The target is an HTH cro/C1-type domain-containing protein from Slackia.

Target sequence: MGMKSWMQQAREAAGLTTIECAKALLLSEKEYLIRENNPGMLTIDELVALSFELNDESRRIIVEGVRSAIL

Starting antibody Fv, with each chain numbered sequentially: VH: EVQLVESGGGVVQPGGSLRLSCAASGFTFSDYHTHWVRQAPGKGLEWVSVISARRGSTYYADSVKGRFSISRDDSKNSLYLQMNSLRTEDTALYYCAKIQLGKDDSSGYRLYFIRVWGQGTTVTVSS VL: QSVLTQPPSASGTPGQRVTISCSGSSSIMGLSTVNWYQQLPGTAPKLLIYSNNNRPSGVPDRFSGSKSGTSASLAISGLQSEDEADYYCAALDVDLLPVFGGGTKLTVL

Folding the sequences together gives this model.
């Protein structure tokens, strides 16, 4: 699979490591990667927690991901 | 136990500045986002600002953007709010707030919400 | 104008059951759980209910919460005079920010 998830795109656009995002959610890196690879598993609570770690562009990517999911 | 104690409120004229402080204890401050929430007299709660734990990323409500600056000093377990170009509508009780993060034993979910509030510090902007 | 709509006031007599509603868009209510805060006169808000229907330690079981459709509800059974307070619902909105209801002033007659 060559497609990056929208969560992976947001994290990379902010220059964050998977370890940093895992710590933001109090998860192991392994647990975080499962969610990054299937962002439909993330709750809005987890998305809010991650979004405050990001920059403006990456936060916009997450907001668009959420809006796409609720259509 | 978890405590948040705000200080630095006072009376200032429009256009003035104040710096609020929040002293945190009873938890690992450096692991948590912290928020400012305000309440104008006789009014409801209004979210103001957040600073993240790791990178110190900051976000602001539109009503304060460009005028307020949130910061933290993890070595002092302290959160700050620098308020510049104050307006009469900034008059409020300002609360420091700690979120719940991680898996909640009762619900089984990882939750994000304000769990603990300080007692607040009063800011009055009047001429 | 608040994203979450609450009645501005509610009232009851001691011993009664009262409910306080909190309404939001289907997007907010479909994504977010609802929390409730009690604010006694002259005090800071205190967590009363989280994740729709969970009581933190120290909150009496006469307080309960529920969420159905686009509405959440806080119920207080066996109303007591010390329950006279302002009550706020809260959620996470689709712009990934905390939002609060406008608050409900509960008067105990």
């Amino acid at each position: 699979m060559g497609m990056k998830s929208w969560m992976q795109q947001a994290r990379e656009a902010a220059g964050l490591t998977t370890i940093e995002c895992a710590k933001a959610l109090l998860l192991s890196e392994k647990e975080y990667l499962i969610r990054e690879n299937n962002p439909g598993m993330l709750t809005i609570d987890e998305l809010v927690a991650l979004s405050f770690e990001l920059n403006d562009e990456s936060r916009r990517i997450i907001v668009e991901g959420v809006r796409s999911a609720i259509l | 136990e978890v405590q948040l104690v705000e200080s630095g409120g006072g009376v200032v004229q429009p256009g003035g500045s104040l710096r609020l402080s929040c002293a945190a204890s009873g938890f690992t401050f450096s692991d948590y986002h912290t928020h400012w929430v305000r309440q104008a007299p006789g009014k409801g709660l209004e979210w103001v600002s957040v600073i993240s734990a790791r990178r110190g990323s900051t976000y602001y409500a539109d009503s304060v953007k460009g005028r307020f600056s949130i910061s933290r000093d993890d070595s002092k377990n302290s959160l700050y709010l620098q308020m510049n170009s104050l307006r009469t509508e900034d008059t409020a009780l300002y609360y420091c707030a700690k979120i719940q993060l991680g898996k909640d034993d009762s619900s089984g979910y990882r939750l994000y919400f304000i769990r603990v509030w300080g007692q607040g510090t009063t800011v009055t902007v009047s001429s | 104008q608040s994203v979450l709509t609450q009645p501005p006031s509610a009232s009851g007599t001691p011993g009664q059951r009262v409910t306080i509603s909190c309404s939001g868009s289907s997007s907010i209510m479909g994504l977010s759980t609802v929390n409730w805060y009690q604010q006694l006169p002259g005090t800071a808000p205190k967590l009363l209910i989280y994740s729709n229907n969970n009581r933190p330690s120290g909150v009496p079981d006469r307080f309960s919460g529920s969420k159905s459709g686009t509405s959440a509800s806080l119920a207080i059974s066996g109303l007591q005079s010390e329950d006279e307070a302002d009550y706020y619902c809260a959620a996470l909105d689709v712009d990934l920010l905390p939002v609060f209801g406008g608050g409900t002033k509960l008067t105990v007659l």

All structures here are modelled, and every binding outcome is a prediction drawn from them, not a measurement.

What does histidine do in place of heavy Tyr109, a CDR-H3 residue with no lasting target contact? The mutant ranks higher than the start and becomes the running best. Heavy His109 rests against target Thr43 and Glu46 and hydrogen-bonds to the glutamate, as the backbone of heavy Arg110 now does too. The smaller ring probably puts a hydrogen-bond donor where the carboxylate can use it.

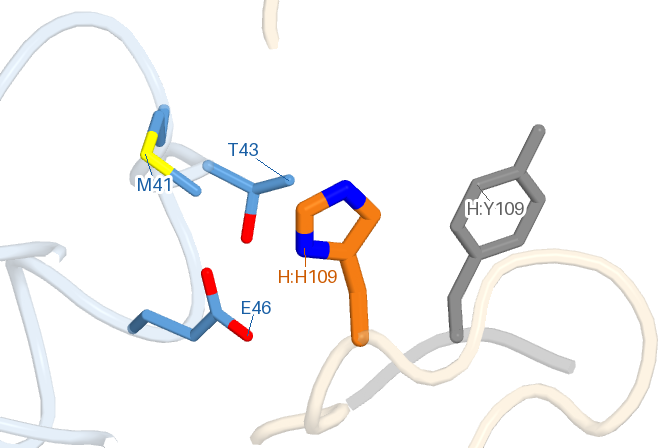
Histidine (orange) in place of heavy Tyr109 (gray), with target Met41, Thr43 and Glu46 (blue). These views use one predicted model apiece and draw its polar contacts as dashes; the text goes by what most predictions agree on, which may be fewer bonds.

What about leucine in place of heavy Arg54, aspartate in place of heavy Arg115 and tyrosine in place of light Leu31? Arg54, in CDR-H2, bonds to the backbone of target Lys23 and forms a salt bridge with target Glu53. Arg115 has no steady contact, and Leu31 touches target Ile44 and Ile70.

Together they are predicted to boost binding, and all three join heavy His109 in the running best. Heavy Leu54 lies against target Lys23, Ala24 and Glu53, while heavy Ser52, Ala53 and Arg55 gain hydrogen bonds to that glutamate. Light Tyr31 keeps the same partners, and heavy Asp115 finds none. Removing a positive charge beside the lysine may help, but no single replacement can be credited.

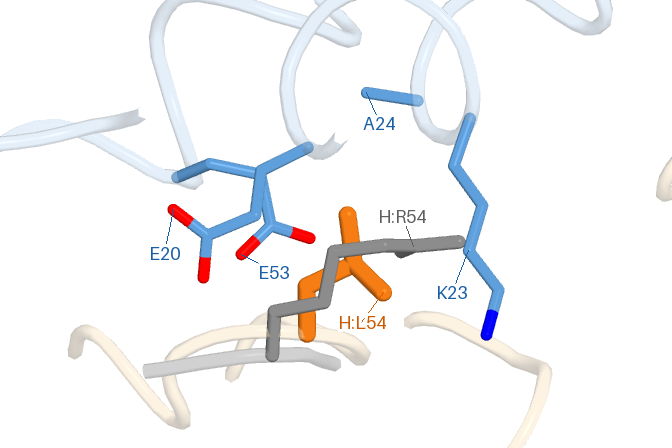
Leucine in place of heavy Arg54, with target Glu20, Lys23, Ala24 and Glu53.

How does the design fare with threonine in place of heavy Arg55, alanine in place of heavy Ile99 and aspartate in place of light Thr33? Arg55 contacts target Gly15 and Leu16 and pairs with target Glu20, Ile99 has no regular partner, and Thr33 hydrogen-bonds to target Asp45. The ranking is about level, so the running best stands. Heavy Thr55 trades the salt bridge for more bonds to target Glu53, while light Asp33 keeps a backbone bond to target Asp45 but brings like charges together. Gains and losses may cancel.

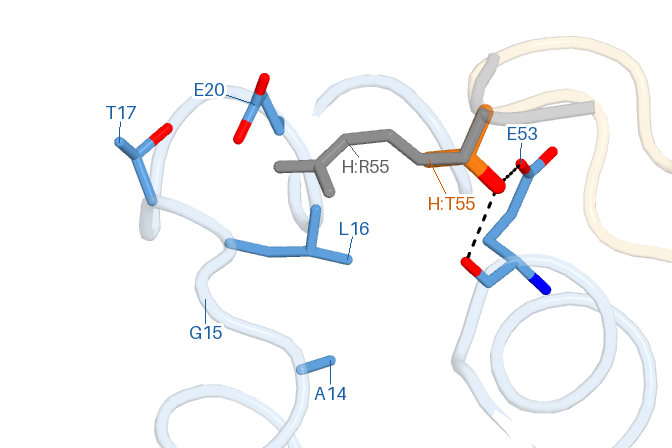
Threonine in place of heavy Arg55, with target Gly15, Leu16, Glu20 and Glu53.

What follows from histidine in place of heavy Leu54, tyrosine in place of heavy Thr58 and asparagine in place of light Thr33? Leu54 meets target Lys23, Ala24 and Glu53, Thr58 grazes target Asp56, and Thr33 bonds to target Asp45. This mutant ranks lower and is dropped. Heavy His54 leaves the lysine and alanine to bond with target Glu20, heavy Tyr58 makes no lasting contact, and light Asn33 preserves the aspartate bond. Losing the leucine's packing is one plausible cause.

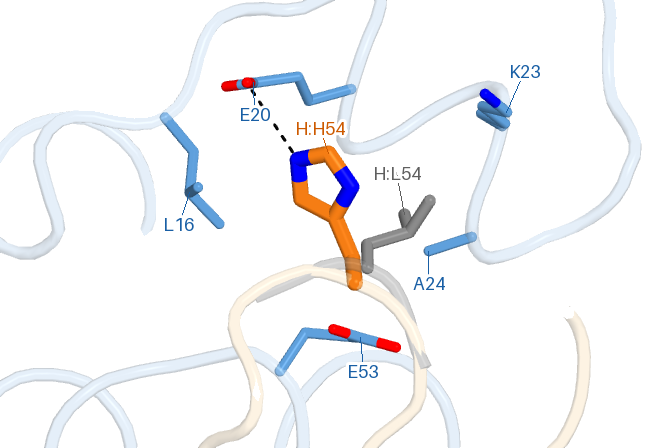
Histidine in place of heavy Leu54, with target Glu20, Lys23, Ala24 and Glu53.

What happens with glutamate in place of light Gly30, a CDR-L1 residue without a steady target partner? Predicted binding is essentially unchanged, and the glycine stays. Although light Ile28 picks up target Leu71, the glutamate itself engages nothing on the target, which probably explains the result.

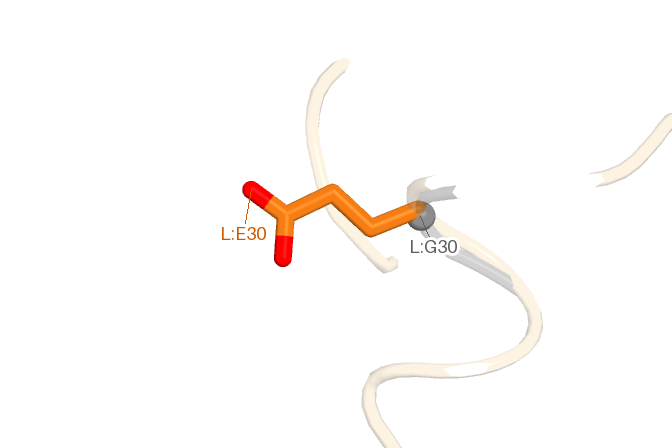
Glutamate in place of light Gly30, with no target residue close enough to draw.

How does threonine compare in place of light Val94, whose backbone in CDR-L3 hydrogen-bonds to target Arg67? The two rank about equally, so valine remains. Threonine makes the same bond, presumably because a backbone contact depends little on which of two similarly shaped side chains is attached.

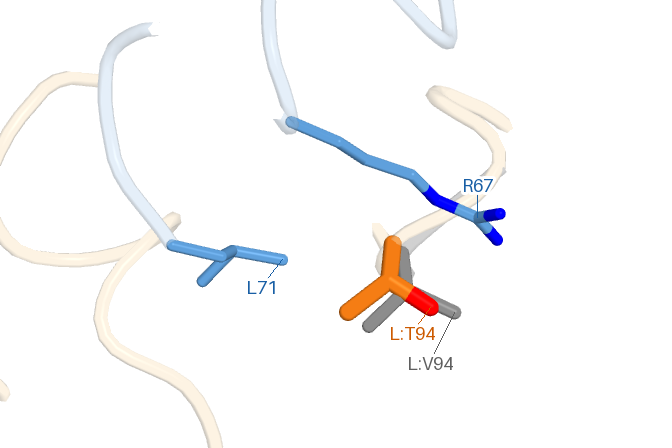
Threonine in place of light Val94, with target Arg67 and Leu71.

What comes of serine in place of heavy Arg55, aspartate in place of heavy Tyr59 and leucine in place of heavy Tyr112? Arg55 pairs with target Glu20. Tyr59 leans on target Phe52 and Arg59 and bonds to nearby target backbone, while Tyr112 spans target Asp45, Val48, Ala49 and Phe52.

The combination is predicted to diminish binding sharply and is discarded. Heavy Ser55 bonds to target Glu53, heavy Asp59 scarcely reaches target Arg59, and heavy Leu112 retains only target Ala49 and Phe52. Losing two broad aromatic surfaces is a likely cause, though the replacements cannot be separated.

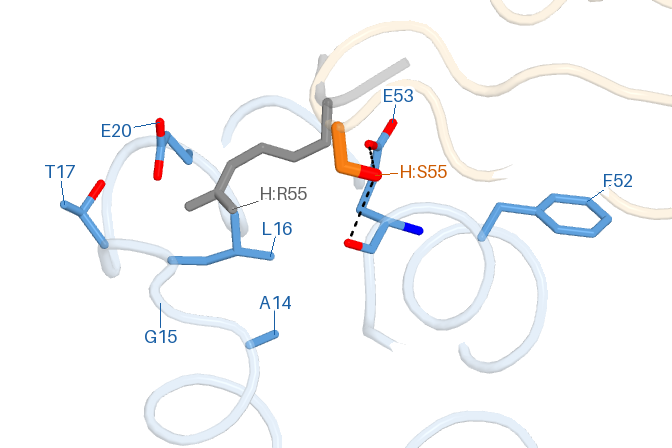
Serine in place of heavy Arg55, with target Gly15, Leu16, Glu20 and Glu53.

What is the effect of phenylalanine in place of heavy His33, the CDR-H1 residue that hydrogen-bonds to target Glu53? The mutant ranks far lower, and histidine is kept. The new ring touches target Ala49, Phe52 and Glu53 but has no hydrogen-bond donor. Extra packing apparently cannot make up for depriving the carboxylate of a partner.

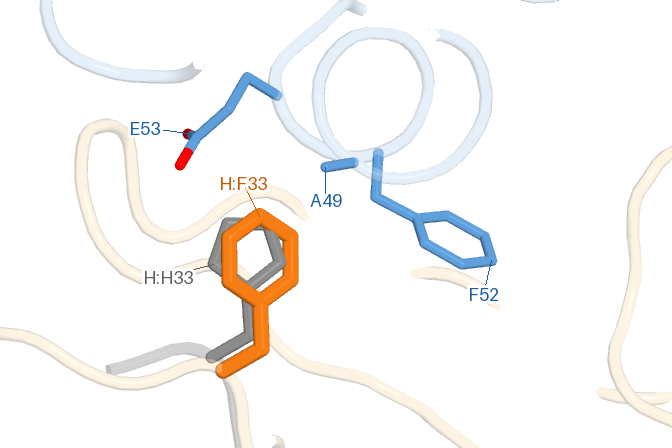
Phenylalanine in place of heavy His33, with target Ala49, Phe52 and Glu53.

And alanine in place of light Ser32, which sits against target Ile44? The ranking hardly moves, leaving the running best as it is. Alanine touches the same isoleucine, suggesting that this nonpolar contact has little use for the hydroxyl.

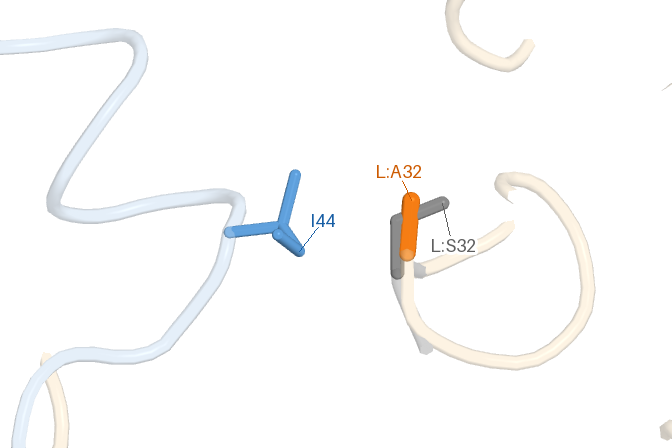
Alanine in place of light Ser32, with target Ile44.

What does glycine do in place of light Leu97, a CDR-L3 neighbor of target Phe52? Predicted binding holds about steady, and the replacement is not adopted. Glycine only brushes the phenylalanine, but heavy His35 now contacts that ring and may compensate.

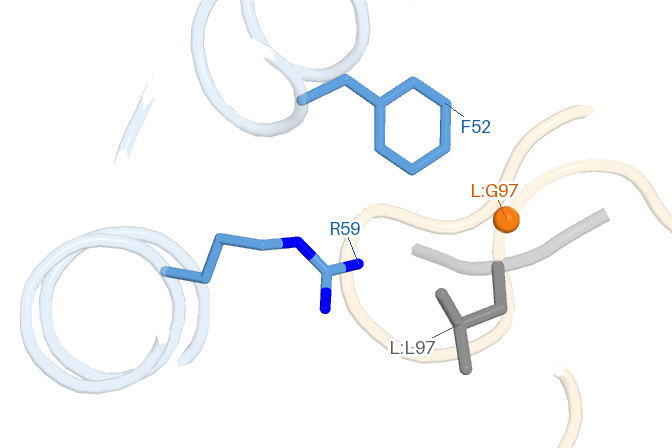
Glycine in place of light Leu97, with target Phe52 and Arg59.

How about tyrosine in place of heavy His33, arginine in place of heavy Leu54 and isoleucine in place of heavy Gly102? His33 bonds to target Glu53, Leu54 lies along target Lys23, Ala24 and Glu53, and Gly102 has no stable contact. The set ranks lower and goes no further.

Heavy Tyr33 bonds to the backbone of target Ala49 instead of the glutamate, and heavy Ser52 loses its glutamate bond too. Heavy Arg54 regains its salt bridge but sits near the positive target Lys23, while heavy Ile102 just skims target Leu26. Disrupted hydrogen bonding and charge repulsion could both contribute.

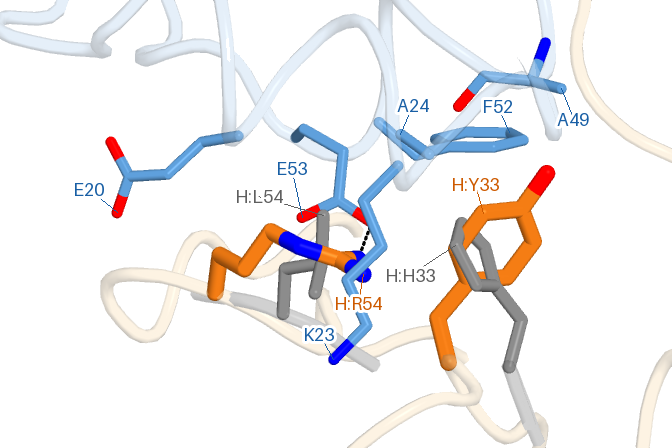
Arginine in place of heavy Leu54 and tyrosine in place of heavy His33, with target Lys23, Ala49, Phe52 and Glu53.

What happens with arginine in place of heavy Tyr112, which reaches from CDR-H3 across target Asp45, Val48, Ala49 and Phe52? It is predicted to diminish binding greatly, so the tyrosine stays. Arginine abandons that helix face for target Leu25, and heavy His33 loses its bond to target Glu53. A flexible, charged side chain seems poorly suited to this largely nonpolar patch.

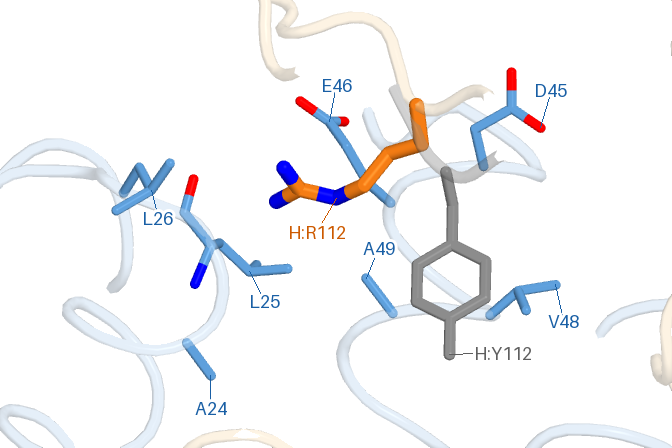
Arginine in place of heavy Tyr112, with target Leu25, Asp45, Val48 and Ala49.

How does threonine fare in place of heavy Ser52, which hydrogen-bonds from CDR-H2 to target Glu53 and the backbone of target Phe52? It ranks far below the running best and is set aside. Threonine keeps the glutamate bond but loses the backbone one, and heavy Ala53 and Ser57 lose bonds to target Glu53. The added methyl group probably crowds a closely fitted loop.

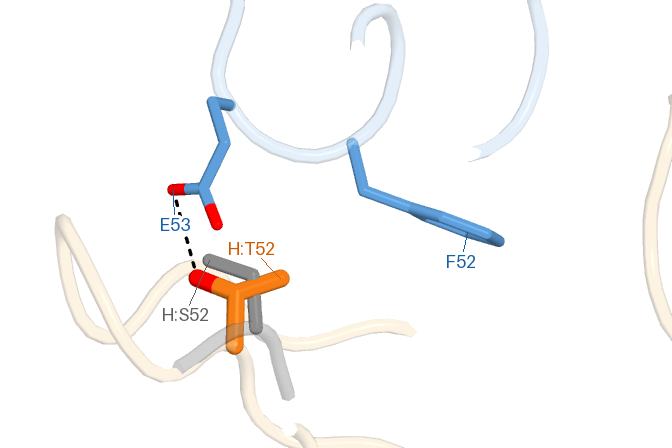
Threonine in place of heavy Ser52, with target Phe52 and Glu53.

What about arginine in place of heavy His33, a hydrogen-bond partner of target Glu53? This replacement is predicted to diminish binding and is not kept. Despite its charge, the arginine forms no salt bridge and simply rests on target Phe52, while heavy Ser52 loses its bonds to both target residues. It may be too long to meet the glutamate from here.

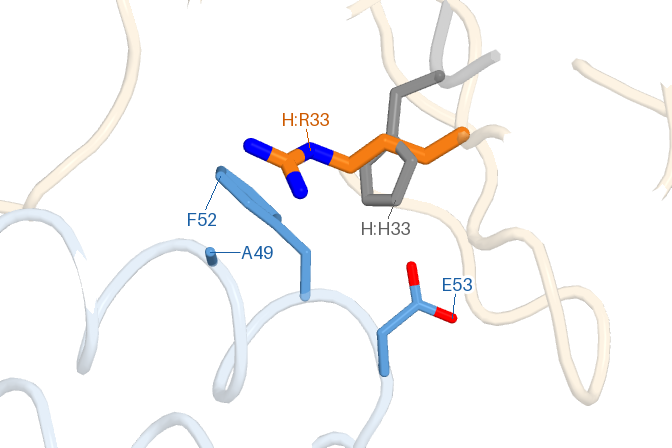
Arginine in place of heavy His33, with target Ala49, Phe52 and Glu53.

What results from isoleucine in place of light Thr33, the CDR-L1 residue that touches and hydrogen-bonds to target Asp45? The mutant ranks lower, so threonine remains. Isoleucine still touches the aspartate but makes no hydrogen bond, which likely accounts for the drop.

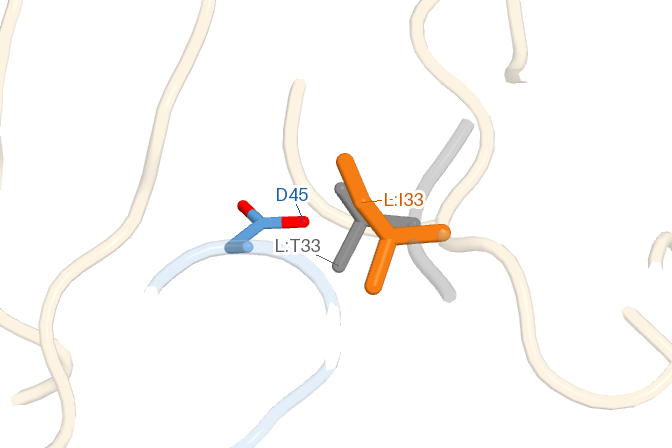
Isoleucine in place of light Thr33, with target Asp45.

And valine in place of heavy Leu111, a CDR-H3 residue in glancing contact with target Asp45? It ranks about even, and the running best is retained. Valine's contact is just as marginal, so shortening the side chain probably changes little.

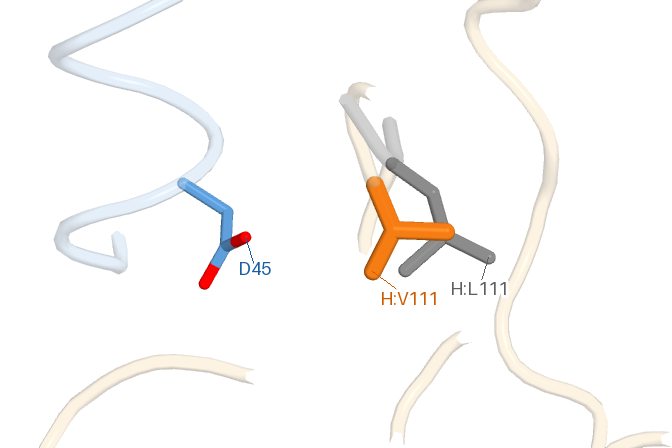
Valine in place of heavy Leu111, with target Asp45.

The best design overall is the second mutant, which carries heavy Leu54, His109 and Asp115 along with light Tyr31. It ranks far higher than the start, and its interface is modelled with confidence.

Final sequence: VH: EVQLVESGGGVVQPGGSLRLSCAASGFTFSDYHTHWVRQAPGKGLEWVSVISALRGSTYYADSVKGRFSISRDDSKNSLYLQMNSLRTEDTALYYCAKIQLGKDDSSGHRLYFIDVWGQGTTVTVSS VL: QSVLTQPPSASGTPGQRVTISCSGSSSIMGYSTVNWYQQLPGTAPKLLIYSNNNRPSGVPDRFSGSKSGTSASLAISGLQSEDEADYYCAALDVDLLPVFGGGTKLTVL

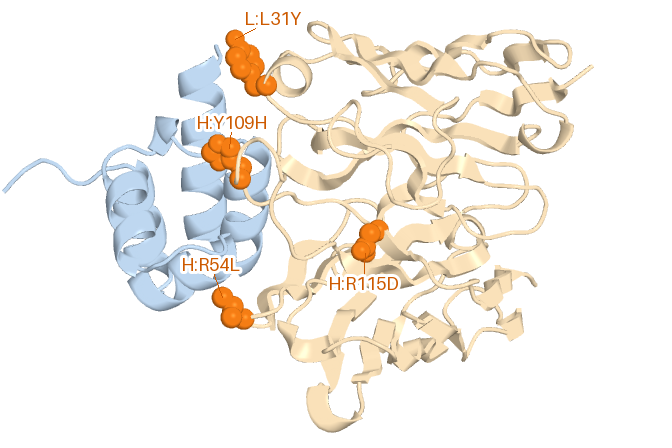
The final complex, with the target pale blue, the binder pale orange and side chains that differ from the start as orange spheres.

The predictions favor a binder that surrounds target Glu53 with closely fitted hydrogen-bond donors, especially histidine at heavy 33 and a small serine at heavy 52. They also favor tyrosine at heavy 112 across target Val48, Ala49 and Phe52, histidine at heavy 109 beside target Glu46, and a hydrogen-bonding residue such as threonine at light 33 for target Asp45. Leucine at heavy 54 and tyrosine at heavy 59 look useful, though that evidence comes only from combined replacements.

Light 30, 32, 94 and 97 and heavy 111 tolerate the replacements tried without a predicted gain. The models argue against phenylalanine, arginine and probably tyrosine at heavy 33, extra bulk at heavy 52, a long charged side chain at heavy 112 and a nonpolar one at light 33.